# Designing a nanobody against replication factor A protein 3

The surface this nanobody covers is a patch of strands and loops on *Scheffersomyces* replication factor A protein 3, with a helix at one edge. It mixes hydrophobic side chains with acidic and basic ones. All structures and binding outcomes here come from computer predictions, not measurements.

Target sequence: MNAMSIRVDATRLQQFQGKVVRVMGRCELFNTNDMRGKLESNGPIPIKSPSQILEAGKNYEIIGRIGSGDDLTVQVYTMTELSDDFNLEVAKKLVDFVHKVPELFYTT

Starting nanobody: DVQLQASGGGSVQAGGSLRLSCVASQNISSIASMGWYRQVPGSQRERVALIVVNKIIYAGSVEGRFTISRDNAKNSIYLQMNNLKPEDSAVYYCRALYIVIYWGQGTQVTVSS

Predicted structure:
Amino acid sequence: MNAMSIRVDATRLQQFQGKVVRVMGRCELFNTNDMRGKLESNGPIPIKSPSQILEAGKNYEIIGRIGSGDDLTVQVYTMTELSDDFNLEVAKKLVDFVHKVPELFYTT
Amino acid sequence: DVQLQASGGGSVQAGGSLRLSCVASQNISSIASMGWYRQVPGSQRERVALIVVNKIIYAGSVEGRFTISRDNAKNSIYLQMNNLKPEDSAVYYCRALYIVIYWGQGTQVTVSS
């Protein structure tokens, strides 16, 4: 089971530009006027979510594409609300772990 | 909405140094990337130095001579420019990616030979 979306956090946005990624984080703000916001996932992640509203203070797992060039905004494709007691520190450690042994989780 | 105020430009002889400052109206720890771009008349803005969360990226033409840094307590980033060359003359712009991209006003750097 090695064909999975690449798990990233804010520290890996530049490395995976243009790729479809999986992110777990807390929505820090979301503006319904332009459908843009920011997740916290070991740092700030700007998002645009054209069809789905996120609520500030809630935890999410999103799948989306990181922008190209100098714009690292993640365009959200799908999202799942996580429990309010979901441990984002464990999520950070999971991201660190899967990138230490990428051949077990992802193809190059 | 982020307001960016850039300062520190001026005139200097080749080989000299300048330090640019950019103050943000938002907590810069909440900004995904901040950095400096420069533009000469008739050309597109080009990236000079960029902080992306925990990584720093420099244009090849300035690497080793310029240093970008941040001070979270002052909501500021800085560009220390050493060993300046005439080709470094440009308007320098501060840029931040928060929810969208914001630009500061430019500050002129002029390096005379």
């Amino acid at each position: 089971m090695n064909a999975m979306s690449i798990r990233v956090d804010a520290t890996r946005l530049q490395q995976f530009q243009g790729k479809v990624v999986r992110v777990m984080g807390r929505c820090e703000l979301f503006n319904t006027n332009d459908m843009r916001g920011k997740l916290e996932s070991n740092g700030p992640i700007p998002i645009k979510s054209p069809s789905q509203i996120l609520e500030a203070g809630k935890n999410y797992e999103i799948i989306g594409r990181i922008g190209s060039g100098d714009d690292l905004t993640v365009q959200v494709y799908t999202m799942t609300e996580l429990s309010d007691d979901f441990n984002l520190e464990v999520a950070k450690k999971l991201v660190d772990f899967v990138h230490k042994v990428p051949e077990l989780f992802y193809t190059t | 909405d982020v307001q960016l105020q850039a300062s520190g430009g001026g005139s200097v002889q080749a080989g000299g140094s300048l330090r640019l400052s950019c103050v943000a109206s938002q907590n810069i720890s909440s900004i995904a990337s901040m950095g400096w771009y420069r533009q000469v008349p008739g050309s597109q803005r080009e990236r000079v130095a960029l902080i992306v969360v925990n990584k720093i990226i420099y244009a090849g033409s300035v690497e080793g001579r310029f240093t970008i840094s941040r001070d979270n307590a002052k909501n500021s980033i800085y560009l220390q420019m050493n060993n300046l060359k005439p080709e470094d003359s440009a308007v320098y712009y501060c840029r931040a990616l928060y929810i969208v991209i914001y630009w500061g006003q430019g500050t002129q750097v002029t390096v005379s030979s």

Numbering is sequential along each chain, not an antibody scheme. Every mutation is in the nanobody, and each candidate is compared with the baseline, the best design so far.

## 1. What does changing asparagine 54 to glutamine and tyrosine 98 to histidine do?

Predicted binding is weaker, and the baseline stays. Asn54 in CDR2 rests against target Thr11, and Tyr98 in CDR3 against target Lys38. The candidate has no reliable placement, so neither mutation can be singled out.

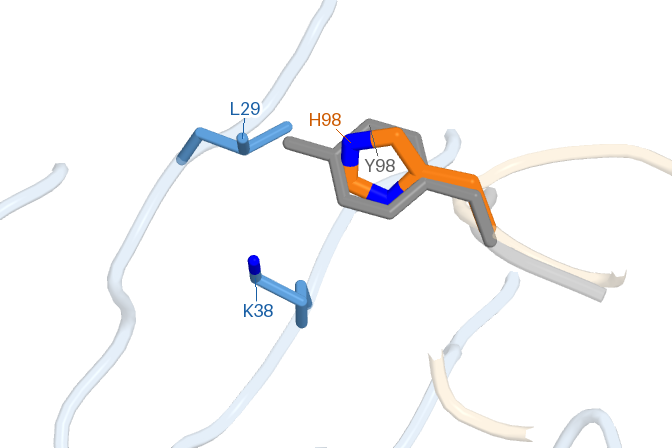
Tyrosine 98 to histidine near target Leu29 and Lys38, with the old side chain gray, the new orange and target residues blue. Each close-up shows one of several predicted models, with close polar atoms joined by dashes; some don't hold up in repeat predictions, and the text doesn't count them.

## 2. How does valine 53 to arginine fare?

The candidate is predicted to bind much more weakly and is dropped. Val53 in CDR2 lies against target Ala10 and Thr11. With arginine, docking is uncertain; a long, charged side chain may not fit beside these small residues.

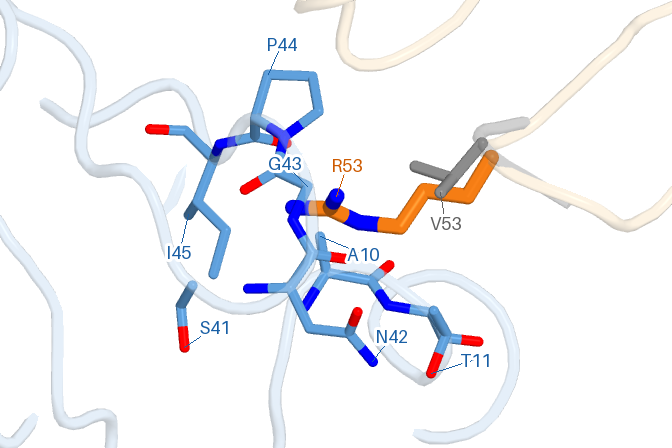
Valine 53 to arginine, overlaid on the baseline pose near target Ala10, Thr11 and Pro44.

## 3. What follows from leucine 97 to glutamate?

This mutation is predicted to be very harmful, so leucine stays. Leu97 in CDR3 nestles among target Pro46, Asp71 and Leu72. No trustworthy pose emerges, plausibly because glutamate brings charge into a largely hydrophobic site beside another acid.

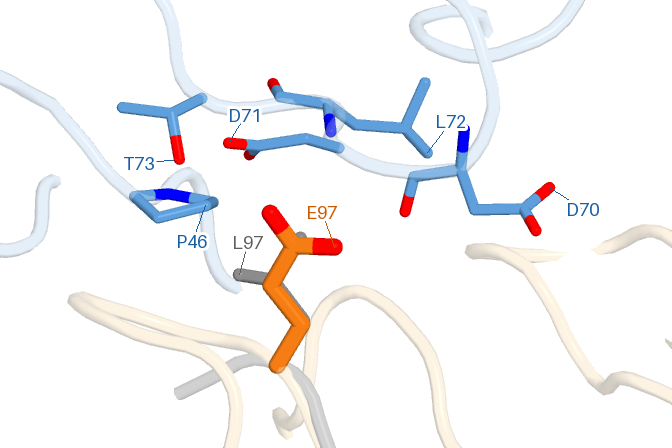
Leucine 97 to glutamate, overlaid on the baseline pose near target Pro46, Asp71 and Leu72.

## 4. What about tyrosine 98 to leucine with isoleucine 99 to alanine?

Predicted binding is far weaker, and both are discarded. In the baseline, Tyr98 meets target Lys38, while Ile99 covers target Leu29 and Arg36. Shrinking both may remove too much contact surface, though the candidate's placement is too uncertain to tell.

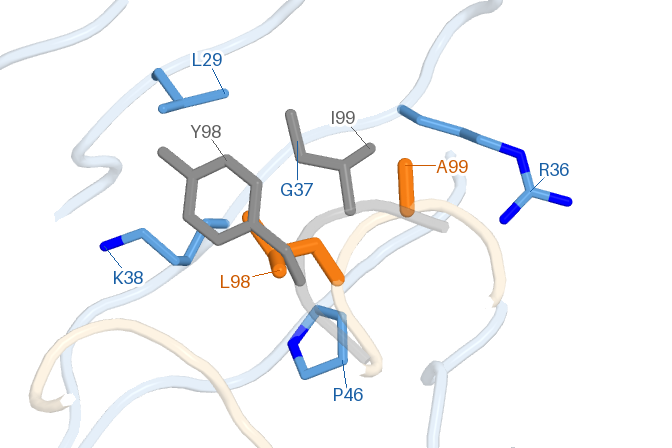
Tyrosine 98 to leucine and isoleucine 99 to alanine, overlaid on the baseline pose near target Leu29, Arg36 and Lys38.

## 5. How do valine 52 to threonine and leucine 97 to alanine fare?

The pair is predicted to be strongly deleterious and is rejected. Val52 in CDR2 and Leu97 both touch target Leu72. The candidate docks unreliably, perhaps because one mutation adds polarity and the other removes bulk around that leucine.

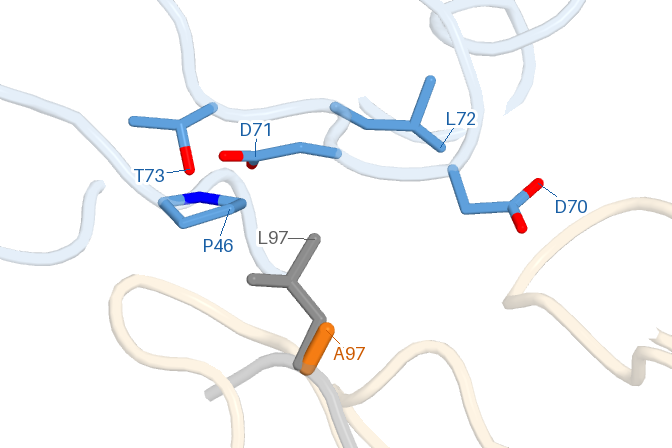
Leucine 97 to alanine, overlaid on the baseline pose near target Pro46, Asp71 and Leu72.

## 6. What does leucine 97 to methionine do?

Predicted binding is much weaker, leaving the baseline unchanged. Methionine is hydrophobic too, yet yields no dependable pose. The site formed by target Pro46, Asp71 and Leu72 may need leucine's branched shape as well.

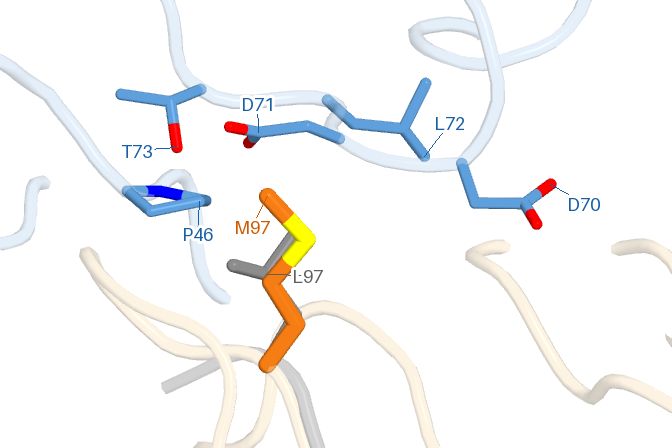
Leucine 97 to methionine, overlaid on the baseline pose near target Pro46, Asp71 and Leu72.

## 7. What happens with arginine 95 to lysine?

The candidate is predicted to bind far more weakly and is set aside. Arg95 in CDR3 lies along target Asp70 and hydrogen-bonds to its backbone. Lysine keeps the charge but leaves the pose uncertain, suggesting that arginine's broad, flat tip matters.

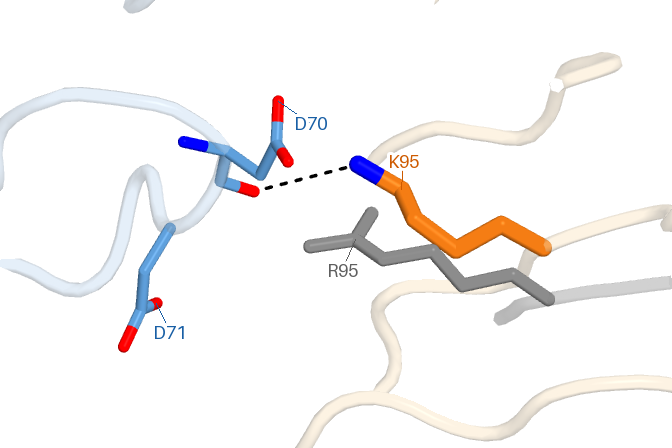
Arginine 95 to lysine beside target Asp70 and Asp71.

## 8. What do serine 29 to arginine and serine 30 to aspartate do?

Predicted binding is stronger, and both enter the baseline. In CDR1, Arg29 only grazes target Pro44, as serine did. Ser30 merely brushed target Lys38 and Pro44, whereas Asp30 forms a salt bridge with Lys38. That charge pairing is a plausible explanation, though neither mutation is tested alone.

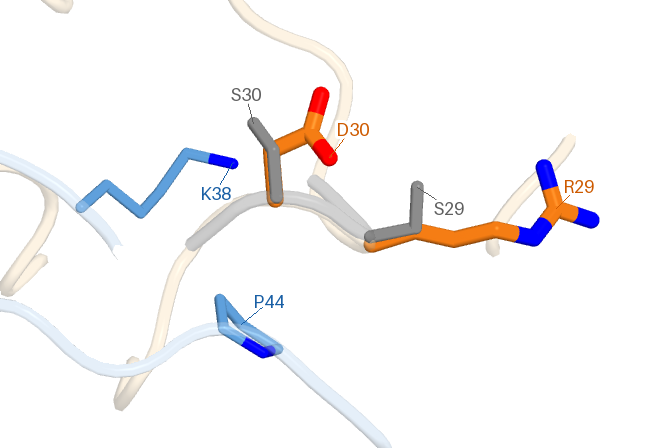
Serine 29 to arginine and serine 30 to aspartate near target Lys38 and Pro44.

## 9. How does leucine 97 to glutamate fare on this baseline?

It is predicted to be harmful and is not kept. Glu97 retains leucine's neighbours and adds hydrogen bonds to target Thr73 and the backbone of Leu72 and Thr73. However, it sits close to the negatively charged target Asp71. Repulsion and the cost of burying a charge probably outweigh the new bonds.

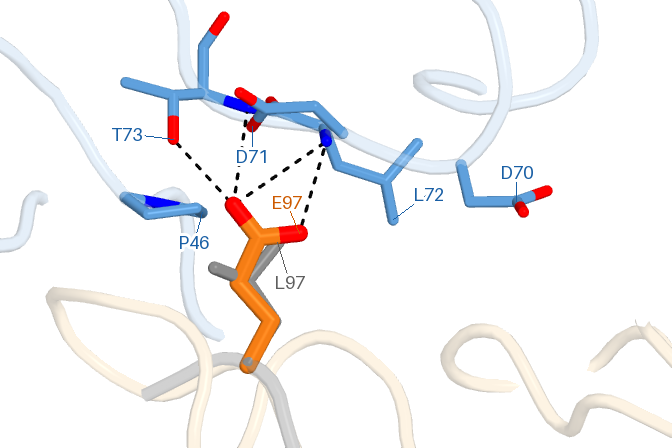
Leucine 97 to glutamate among target Pro46, Asp71, Leu72 and Thr73.

## 10. What comes of isoleucine 99 to threonine?

The candidate is predicted to bind more tightly and becomes the baseline. Thr99 keeps the contact with target Leu29 and trades Arg36 for Gly37, while nanobody Tyr98 also reaches Leu29. The smaller side chain may let CDR3 settle better, although nanobody Asp30 loses its salt bridge and Val100 loosens from target Arg36.

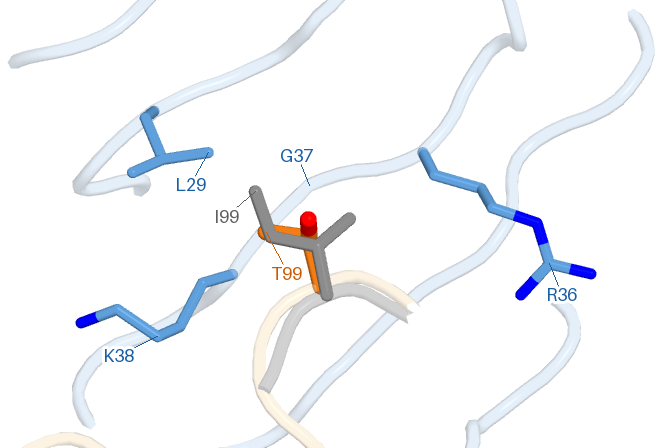
Isoleucine 99 to threonine near target Leu29, Arg36 and Gly37.

## 11. What does tyrosine 98 to arginine do?

Predicted binding is far weaker, so tyrosine remains. Its ring lies against target Leu29 and Lys38. Arginine gives no convincing pose, possibly because it removes that aromatic surface and brings positive charge toward the lysine.

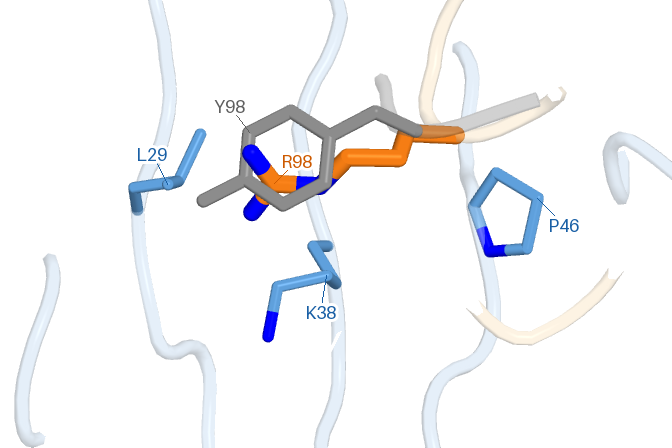
Tyrosine 98 to arginine, overlaid on the baseline pose near target Leu29 and Lys38.

## 12. What about asparagine 54 to glycine with valine 100 to glycine?

Together they are predicted to be beneficial, and both are carried forward. Gly54 gives up the contact with target Thr11, and Gly100, like the valine, only skims target Arg36. Meanwhile, nanobody Thr99 gains a backbone hydrogen bond to Arg36, and Ile101 settles against target Asp71. Glycine's flexibility may allow these adjustments, but neither mutation is isolated.

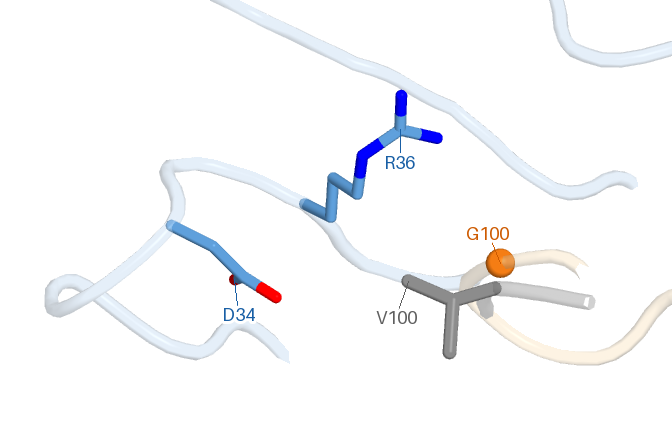
Valine 100 to glycine near target Asp34 and Arg36.

## 13. How does alanine 32 to valine fare?

Predicted binding is much weaker, and alanine stays. Both side chains touch target Pro44 and Pro46 from CDR1, but nanobody Lys55 now loses its hydrogen bond to target Gln14. Extra bulk may shift the nanobody, though the contacts explain little of so large a drop.

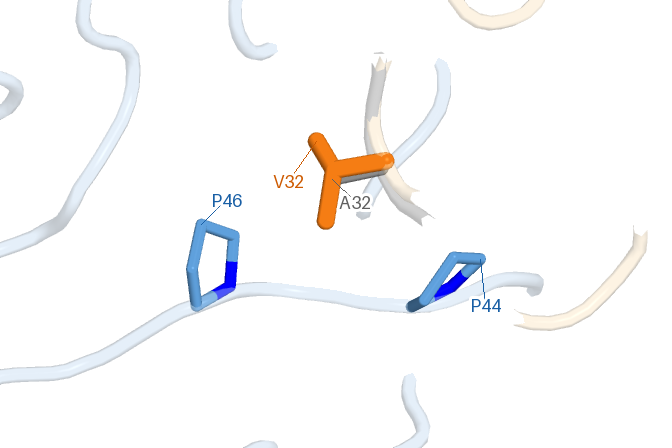
Alanine 32 to valine against target Pro44 and Pro46.

## 14. What happens with isoleucine 101 to lysine?

The candidate is predicted to bind more weakly and is dropped. Lys101 keeps isoleucine's contact with target Asp71 and forms a salt bridge with Asp70, as nanobody Arg95 now does too. But framework Arg47 loses its own bridge and contact with Asp70. The added charge seems to displace an existing partner.

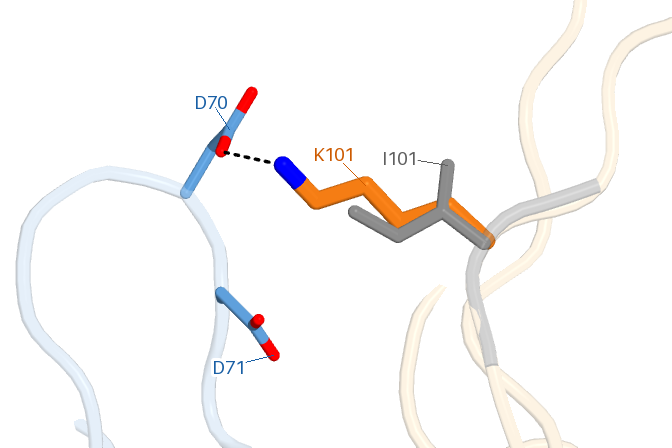
Isoleucine 101 to lysine beside target Asp70 and Asp71.

## 15. What do arginine 95 to lysine and tyrosine 98 to isoleucine do?

This combination is predicted to be very harmful and is discarded. Lys95 keeps the backbone hydrogen bond to target Asp70 but no longer lies snugly against it. Ile98 leaves target Leu29 and Lys38, only brushing Pro46. Nanobody Arg47 and Thr99 also lose packing, so the disruption appears to spread beyond the mutated sites.

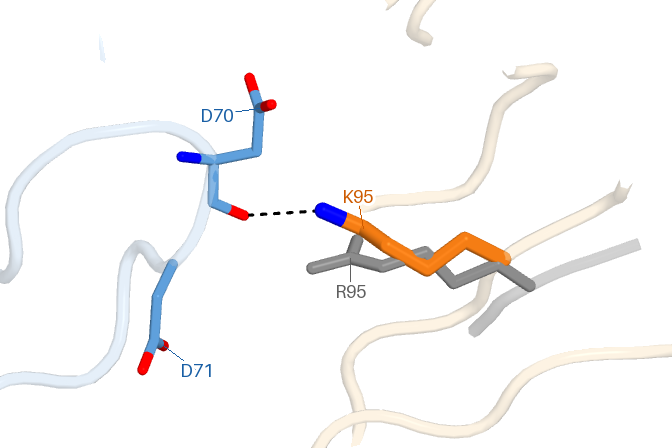
Arginine 95 to lysine near target Asp70 and Asp71.

## 16. What follows from isoleucine 31 to phenylalanine?

Predicted binding is stronger, making this the baseline. Like isoleucine, Phe31 in CDR1 hardly reaches target Pro44. Nanobody Val53 replaces Ala32 against that proline, and Tyr98 leaves target Leu29. The contacts do not clearly explain the gain, which may reflect a change in loop shape.

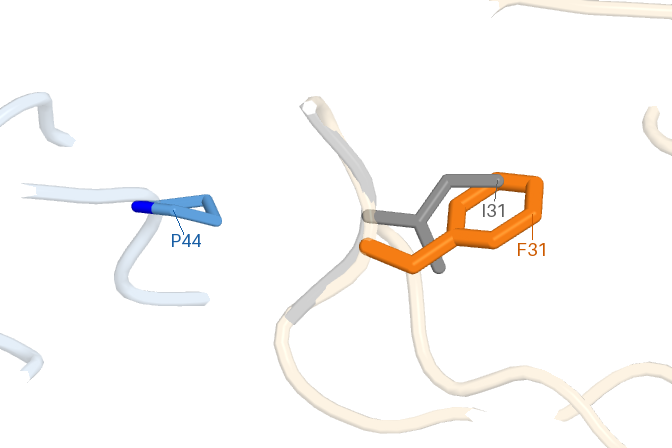
Isoleucine 31 to phenylalanine near target Pro44.

## 17. How do tyrosine 98 to aspartate and threonine 99 to isoleucine fare?

The candidate is predicted to bind more weakly, and neither mutation is kept. Asp98 replaces the ring's contact with target Lys38 by a salt bridge, but nanobody Asp30 loses its bridge, which had re-formed in the baseline. Ile99 touches more target residues yet lacks the backbone hydrogen bond to Arg36. The two aspartates may be competing for one lysine.

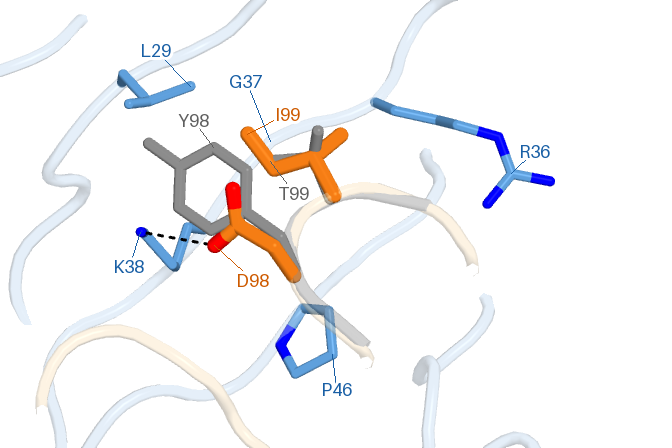
Tyrosine 98 to aspartate and threonine 99 to isoleucine near target Leu29, Arg36 and Lys38.

## What this target wants from a binder

Candidate 16 is the best overall, with a confidently modelled interface and far stronger predicted binding than the start. It carries Arg29, Asp30, Phe31, Gly54, Thr99 and Gly100.

Final nanobody: DVQLQASGGGSVQAGGSLRLSCVASQNIRDFASMGWYRQVPGSQRERVALIVVGKIIYAGSVEGRFTISRDNAKNSIYLQMNNLKPEDSAVYYCRALYTGIYWGQGTQVTVSS

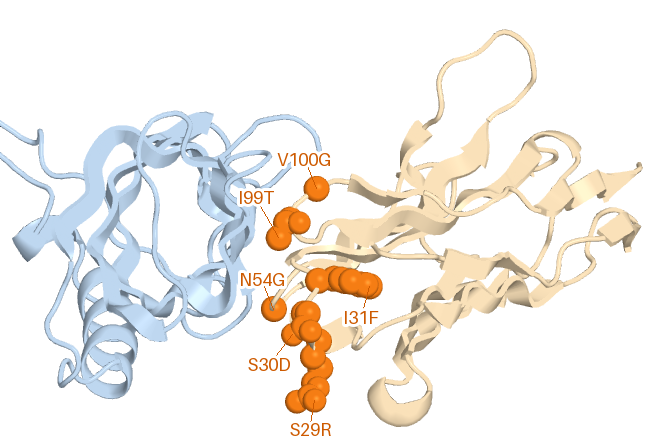
The final complex, with the target pale blue, the nanobody pale orange and side chains that differ from the start as orange spheres.

The predictions favor branched, hydrophobic Leu97 against target Pro46 and Leu72, aromatic Tyr98 against target Lys38, and Arg95 along target Asp70. Framework Tyr37 and Arg47 also hold Asp70, though neither is varied. Compact side chains suit the surrounding positions: Ala32 by target Pro46, Val53 by Ala10 and Thr11, and Thr99 by Leu29 and Gly37. The best design also pairs Asp30 with target Lys38, and has Phe31 and two glycines whose roles seem indirect.

They disfavor extra bulk at nanobody positions 32 and 53, negative charge at 97, positive charge at 98 or 101, and even the conservative swaps to Met97 and Lys95. A new salt bridge appears to offer little when it displaces one already there.